The starting design is a 71-residue helical minibinder that lays its fourth helix against an ABC transporter ATP-binding protein from Lactobacillaceae. All structures and binding effects here are computed rather than measured, and they may be mistaken.

Target: MLIKEITLPRNLLQVSQATLPDQQITVLLGPNGSGKSTLLAYLATHLPECAYLPQQNQSYDALSVDDLLTLGQQRATSPLTIDIVTELELAPLLAKQVNQLSGGQQQRVWIAFILLQNAPVILLDEPLNGLDLRYQQRLLQLLPQLKTTILMVVHDLNYAYRVADWIWLVSAATLNEGQPSNIMTTTDLTATFATPVSLHQTVDGAVAFWI

Starting binder: SVQEAIRRILRFLERGEREALVEFAGELDEELGRKAEEAYELAKRNGPSSYAQAQNMLEALSLAKQIEQEQ

Predicted structure:
């Protein structure tokens, strides 16, 4: 899909167009303060059909996990074929109130709520924040199977390189986009994050970033 | 029922009927009337997007569950 005429407030970003490839995972990279969350919030209000996980969710009184997940399912035009409740180990939480959960438990529940909507576009602002590594790894395997259009903000360059089909790299109020191998170069990442970034290959030929 | 309360709350939000929503919740408890007012103001600020619709449904569900607890 082509997104045209992106203008964020305070000149954070001005882009005539950007490509969000259909049914692919795009990772949004850039330094803190570059407007990543502002860009996702902008898209959440301008795209016709999307599910959006903000960096901070609102608190809701009297809301059980089961209530939340049921609402997510009811918003779906068709059911999610992946058993997200099992994948994120949510069964023990279903009867609990969302506002009584730990931060990590809440993050798993909110991710499940978003995915259960089975929206054609999914916007995820730092979804890995507060998740144990095992759930981060499960999402790495799960997200490609959804066959939906995803734009997500992550800070871990290694996670980004492994999950992404496409990259949006924001720097100096501009956006550069392309395949991970073309955008996530040591030169561009070093300039973008203002710190040395080196690229290494593992014994099996996989790419790893060191900072 | 919770589902009937959800539908009524969502209808008030859609039609911009702030006072009717506040009165609906406030008949049971003044604190619920205040929470209903807050939900209305949030819904007006969120706009008509798909994300805003999800937020409005969450507010309605939370308010409906609190109304059920007061009964």
């Amino acid at each position: 899909m082509l997104i045209k005429e992106i203008t964020l407030p305070r000149n954070l970003l001005q882009v005539s167009q950007a490509t969000l490839p259909d049914q692919q995972i795009t990772v949004l990279l850039g330094p803190n303060g570059s407007g990543k969350s502002t860009l996702l919030a902008y898209l959440a209000t301008h795209l016709p059909e999307c599910a959006y996980l903000p960096q901070q969710n609102q608190s809701y009184d009297a809301l059980s996990v089961d209530d939340l997940l049921t609402l997510g399912q009811q918003r779906a035009t068709s059911p999610l074929t992946i058993d997200i409740v099992t994948e994120l180990e949510l069964a023990p939480l279903l009867a609990k109130q969302v506002n009584q959960l730990s931060g990590g438990q809440q993050q798993r529940v909110w991710i499940a709520f978003i995915l259960l909507q089975n929206a054609p576009v999914i916007l995820l602002d730092e979804p890995l924040n507060g998740l144990d590594l095992r759930y981060q790894q499960r999402l790495l395997q799960l997200l490609p199977q959804l066959k939906t259009t995803i734009l997500m903000v992550v800070h871990d360059l290694n996670y980004a390189y492994r999950v992404a089909d496409w990259i949006w790299l924001v720097s100096a109020a501009t956006l550069n986009e392309g395949q991970p191998s073309n955008i996530m170069t040591t030169t561009d990442l070093t300039a973008t994050f203002a710190t040395p970034v080196s690229l290494h290959q593992t014994v099996d030929g996989a790419v790893a970033f060191w900072i | 029922s919770v589902q009937e309360a959800i539908r009524r709350i969502l209808r008030f939000l859609e039609r911009g009927e702030r006072e009717a929503l506040v009165e609906f919740a406030g008949e049971l408890d003044e604190e619920l009337g205040r929470k209903a007012e807050e939900a209305y103001e949030l819904a007006k600020r969120n706009g008509p997007s798909s994300y805003a619709q999800a937020q409005n449904m969450l507010e309605a569900l939370s308010l409906a569950k609190q109304i059920e607890q007061e009964q």

At the center, binder L58 sits in a hydrophobic patch formed by target Y60, L68, L71, W110 and F113, with binder M57 and L61 alongside. Polar contacts flank this patch, involving target C50 and R75 near the start of the helix, and target D61 and D67 toward its end. Each candidate is made from, and compared with, the best sequence so far, called the working design.

The first candidate is L21→A/S50→P. Binder L21, in helix 2, has no lasting target contact, while S50 begins helix 4 and hydrogen-bonds to target R75 and the C50 backbone. The prediction is that binding is sharply down, so the pair is dropped. No reliable pose emerges. Proline lacks serine's hydroxyl and backbone NH, which could matter, but this pair cannot separate the two mutations.

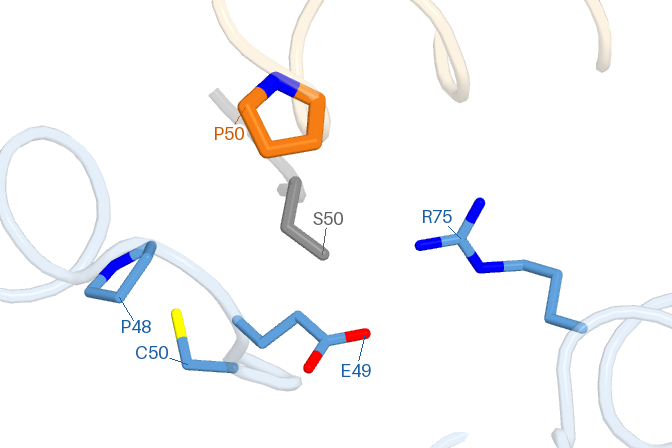
S50→P is overlaid on the earlier pose near target P48, E49, C50 and R75, with the old side chain gray, the new one orange and target residues blue. These views use one predicted model apiece and draw its polar contacts as dashes; the discussion ignores those that don't recur across predictions.

Q53→M/A54→E changes two helix 4 residues beside target R75, which Q53 grazes and A54 rests against. The pair likely leaves complex formation about the same and is not kept. M53 still grazes R75, while E54 touches target R75 and F113 and hydrogen-bonds to Q117. Binder L10 gains contact with target L71, but binder K35 loses its salt bridge to D61 and binder E59 leaves Y60. Gains and losses may cancel.

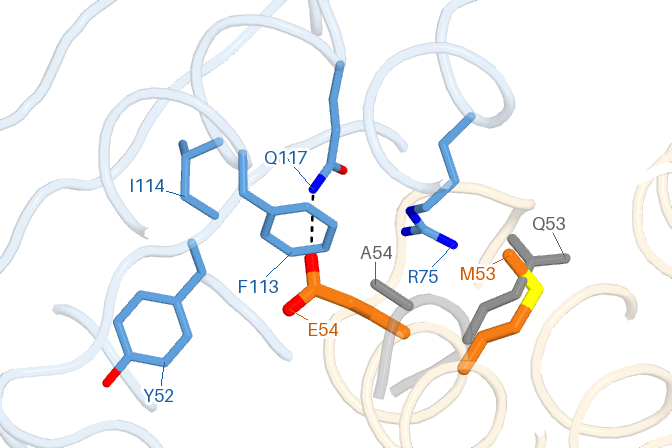
Q53→M/A54→E is shown with target Y52, R75, F113 and Q117.

L42→R replaces a helix 3 leucine that only brushes target Q58. Predicted affinity improves, and R42 enters the working design. The arginine now lies against Q58, and its long, polar-tipped side chain plausibly suits a glutamine neighbor better than leucine does.

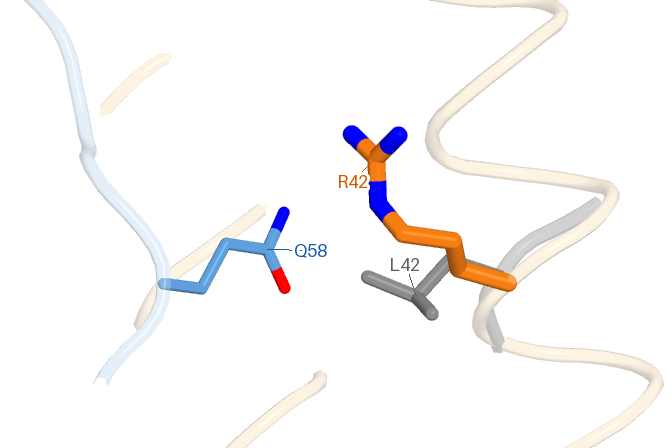
L42→R is shown beside target Q58.

Y51→R exchanges a helix 4 ring that leans on target Y52 for a positive charge. The computed verdict is strongly destabilizing for binding, so Y51 stays. The complex cannot be modelled with confidence, leaving open whether the trouble is losing the ring or introducing arginine.

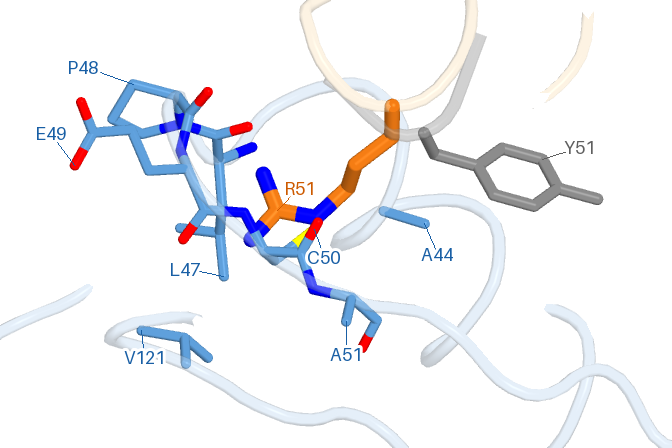
Y51→R is overlaid on the earlier pose near target A44, L47, E49 and C50.

S50→D/A54→Y alters both the serine bonded to target C50 and R75 and the alanine against R75. It is predicted to weaken binding greatly and is discarded. D50 contacts target P48 and E49, bonding to the E49 backbone in place of serine's partners. Y54 touches target R75 and F113 and bonds to the Y52 backbone, while binder M57 loses R75. The new contacts apparently fail to replace the original arrangement, though either mutation could be responsible.

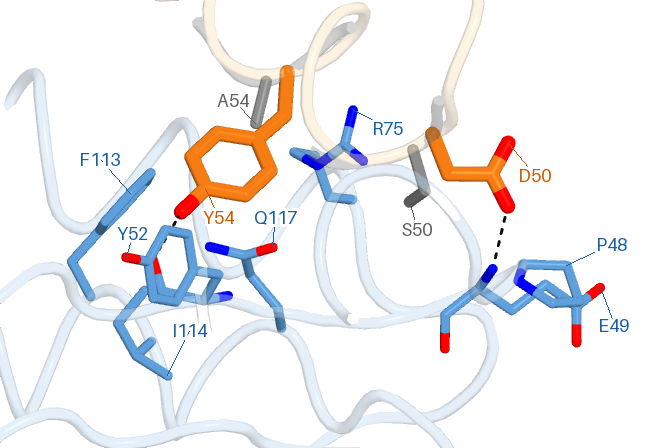
S50→D/A54→Y is shown with target P48, E49, Y52, R75 and F113.

R8→A shortens a helix 1 residue with no persistent target contact. The modelled call is that binding is flat, and R8 is retained. Alanine makes no contact either, as fits a position outside the interface.

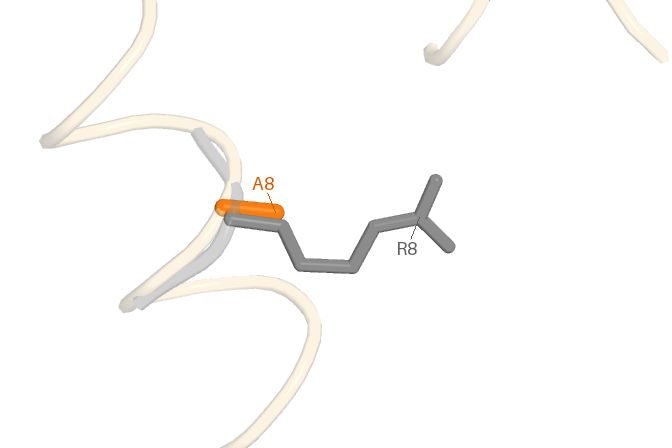
R8→A is shown with no target residue near enough to draw.

S50→A removes just the hydroxyl from the serine that bonds to target C50 and R75. This likely disfavors complex formation severely, and S50 stays. No dependable pose is found. Since alanine is small and suits helices, the hydroxyl's hydrogen bonding is the probable loss, which also fits the proline and aspartate candidates.

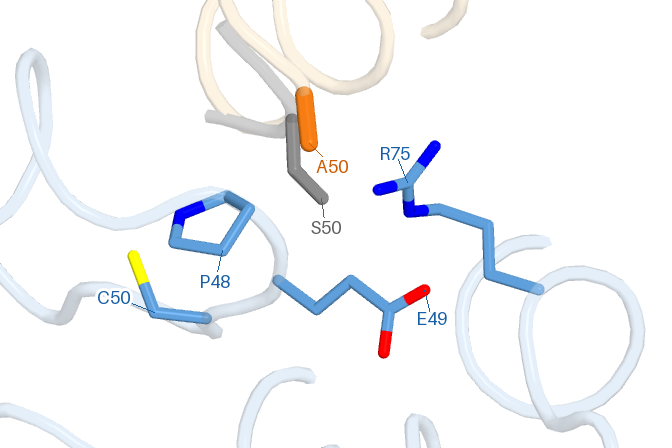
S50→A is overlaid on the earlier pose near target P48, E49, C50 and R75.

Toward the other end of helix 4, K65→N replaces a lysine that lies against target A62 and forms a salt bridge with D67. Expected affinity falls far below that of the working design, so K65 remains. The binder's placement becomes uncertain. Asparagine is shorter and uncharged, and presumably cannot supply the same attraction to D67.

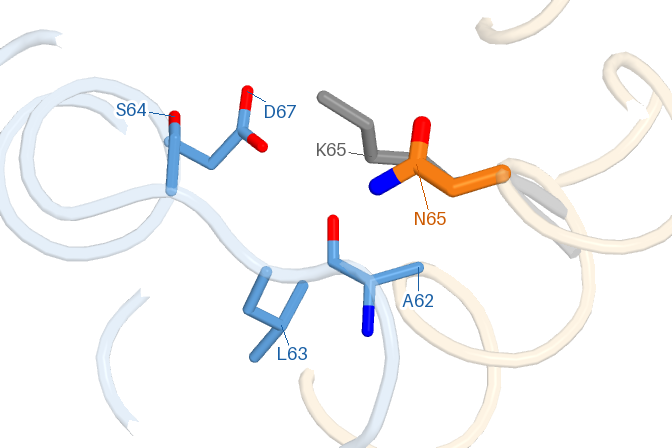
K65→N is overlaid on the earlier pose near target A62, L63, S64 and D67.

I6→Y puts an aromatic ring in helix 1, where isoleucine has no regular contact with the target. The predicted verdict is strongly stabilizing for binding, and Y6 is carried forward. Tyrosine makes no steady contact itself, but binder L61 gains packing against target L71, and binder K65 gains a hydrogen bond to the target A62 backbone. The effect may be indirect, with the ring adjusting how helix 4 is presented.

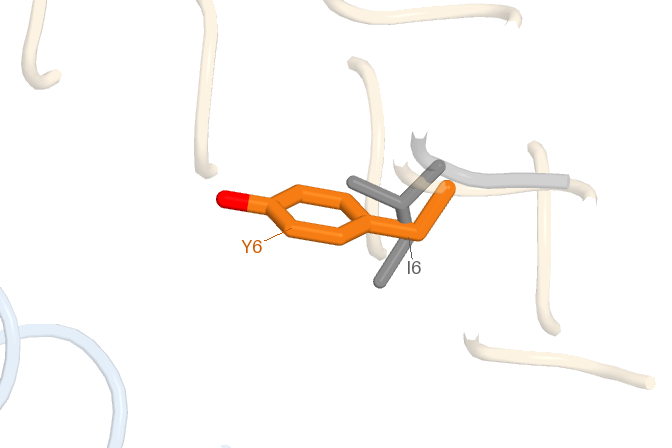
I6→Y is shown with no target residue within drawing distance.

Q69→W enlarges a residue near the end of helix 4 that skims target A62. It is expected to weaken binding greatly and is left behind. The binder adopts a different pose, in which W69 has no stable target partner. The bulky ring may fit the earlier pose poorly, although the contacts do not establish this.

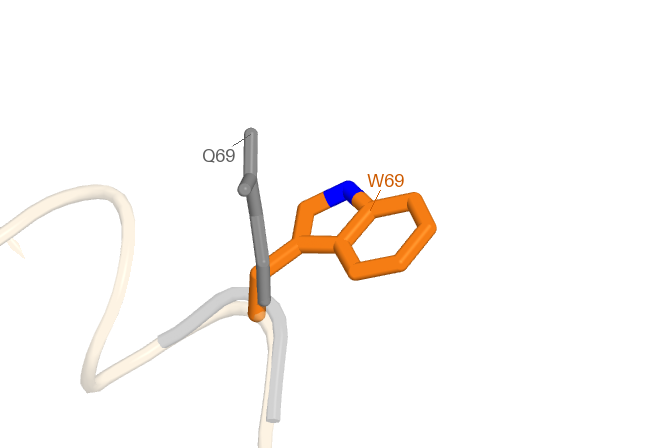
Q69→W is shown with the old binder overlaid on the new pose and no target residue close enough to draw.

L28→V/N46→R combines a helix 2 position lacking sustained target contact with a helix 3 asparagine that lightly touches target T45. By the prediction, binding is up, and both mutations join the working design. R46 hydrogen-bonds to target Y60, while V28 still has no target partner. Binder Y51 also gains target P54, and binder L58 gains L63. Arginine's reach is a plausible explanation, but neither mutation is tested alone.

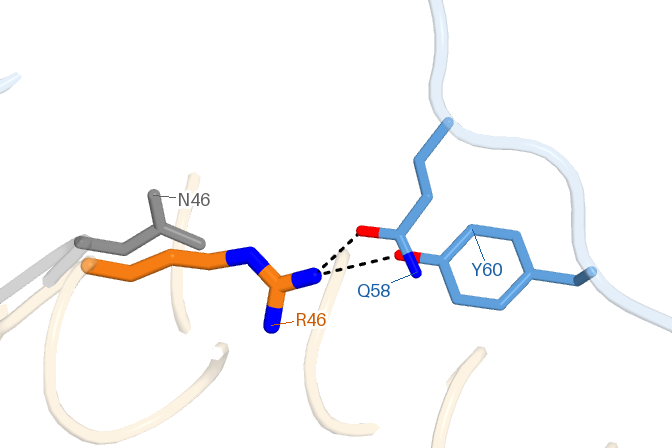
N46→R is shown with target Q58 and Y60.

L58→M/Q69→I changes the central leucine, now surrounded by target Y60, L63, L68, L71, W110 and F113, and the glutamine skimming A62. The pair likely disfavors complex formation strongly and is rejected. The pose changes, M58 keeps only target L63 and L71, and I69 has no lasting contact. Flexible methionine may fill the patch less well than branched leucine. However, Q69→W alone also changes the pose, so position 58 cannot be singled out.

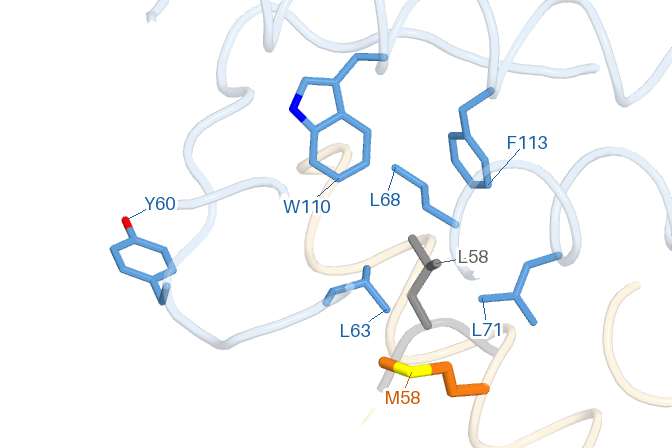
L58→M is shown with target Y60, L63, L68, L71, W110 and F113.

Y51→A removes the ring that rests on target Y52 and P54. Predicted affinity shows no real departure from the working design, which keeps Y51. Binder A51 still touches Y52, although binder R46 loses its bond to target Y60 and binder L58 loses L71. The ring thus seems dispensable, suggesting that Y51→R suffers from arginine's charge or shape.

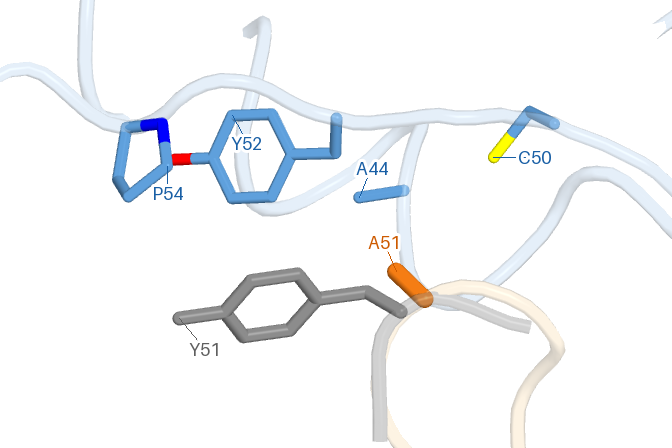
Y51→A is shown with target A44, C50, Y52 and P54.

A54→Y, now on its own, enlarges the alanine against target R75. The computed verdict is destabilizing for binding, so A54 stays. Tyrosine contacts target R75, F113 and Q117 and bonds to the Y52 backbone, a reminder that added contacts need not help. Its rigid ring may crowd a site that tolerates flexible glutamate. The decline is smaller than for S50→D/A54→Y, consistent with an extra cost for losing serine, although the backgrounds differ.

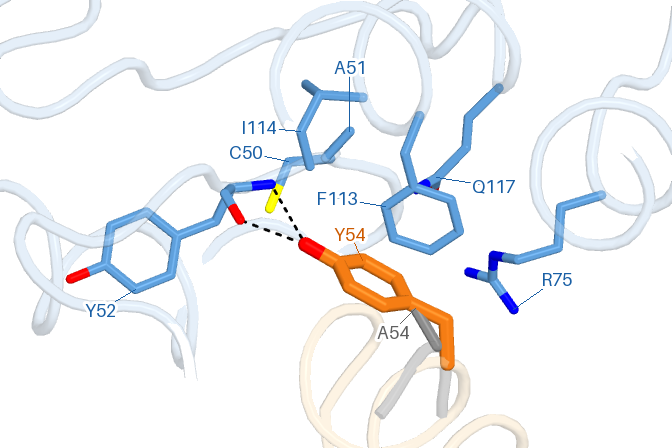
A54→Y is shown with target Y52, R75, F113 and Q117.

Y6→F takes the hydroxyl off the helix 1 tyrosine, which at this stage just grazes target L71. It is predicted to have essentially no effect on binding, and Y6 is retained. Phenylalanine has no consistent target contact. The advantage over isoleucine therefore probably comes from the aromatic ring.

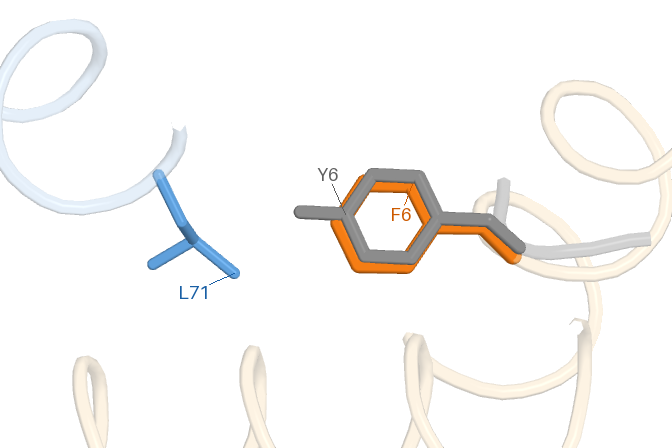
Y6→F is shown near target L71.

M57→E introduces a negative charge where a helix 4 methionine lies across target L71 and R75. The modelled call is that binding is level, and M57 stays. Glutamate keeps the L71 contact and forms a salt bridge with R75, perhaps making up for lost hydrophobic surface.

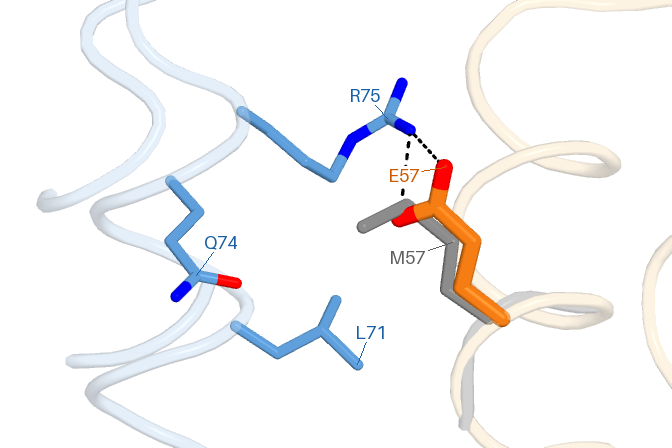
M57→E is shown with target L71, Q74 and R75.

The best design overall carries I6→Y/L28→V/L42→R/N46→R. It is predicted to bind far better than the start, and its interface is modelled with confidence.

Final binder: SVQEAYRRILRFLERGEREALVEFAGEVDEELGRKAEEAYERAKRRGPSSYAQAQNMLEALSLAKQIEQEQ

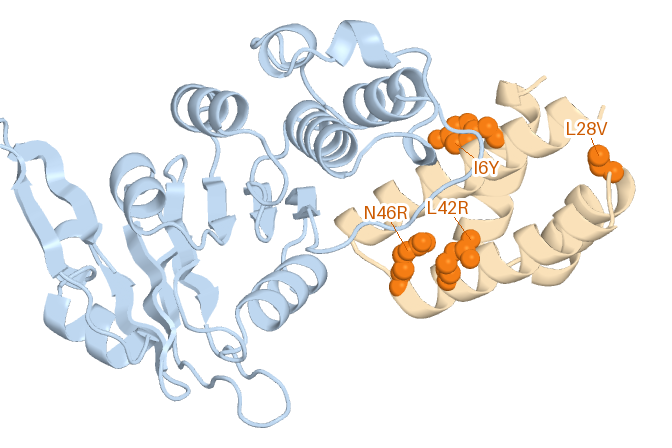
The final complex is shown with the target pale blue, the binder pale orange and side chains that differ from the start as orange spheres.

For this target, the predictions favor a helix with a hydrophobic center and polar anchors on either side. Binder L58 fills the patch around target L68, L71, W110 and F113, supported by L61, while Q55, E59 and S62 meet target Y60. The clearest preferences are serine at binder position 50, bonding to target C50 and R75, and lysine at 65, pairing with target D67. Beyond that helix, they favor an aromatic ring at 6, arginine at 42 beside target Q58, and arginine at 46 reaching target Y60, the last tested only together with valine at 28.

There is some latitude, since binder position 57 accepts methionine or glutamate and position 51 accepts tyrosine or alanine. The predictions argue against replacing S50 or K65, and against arginine at 51, tyrosine at 54, tryptophan at 69, or methionine at 58 combined with isoleucine at 69.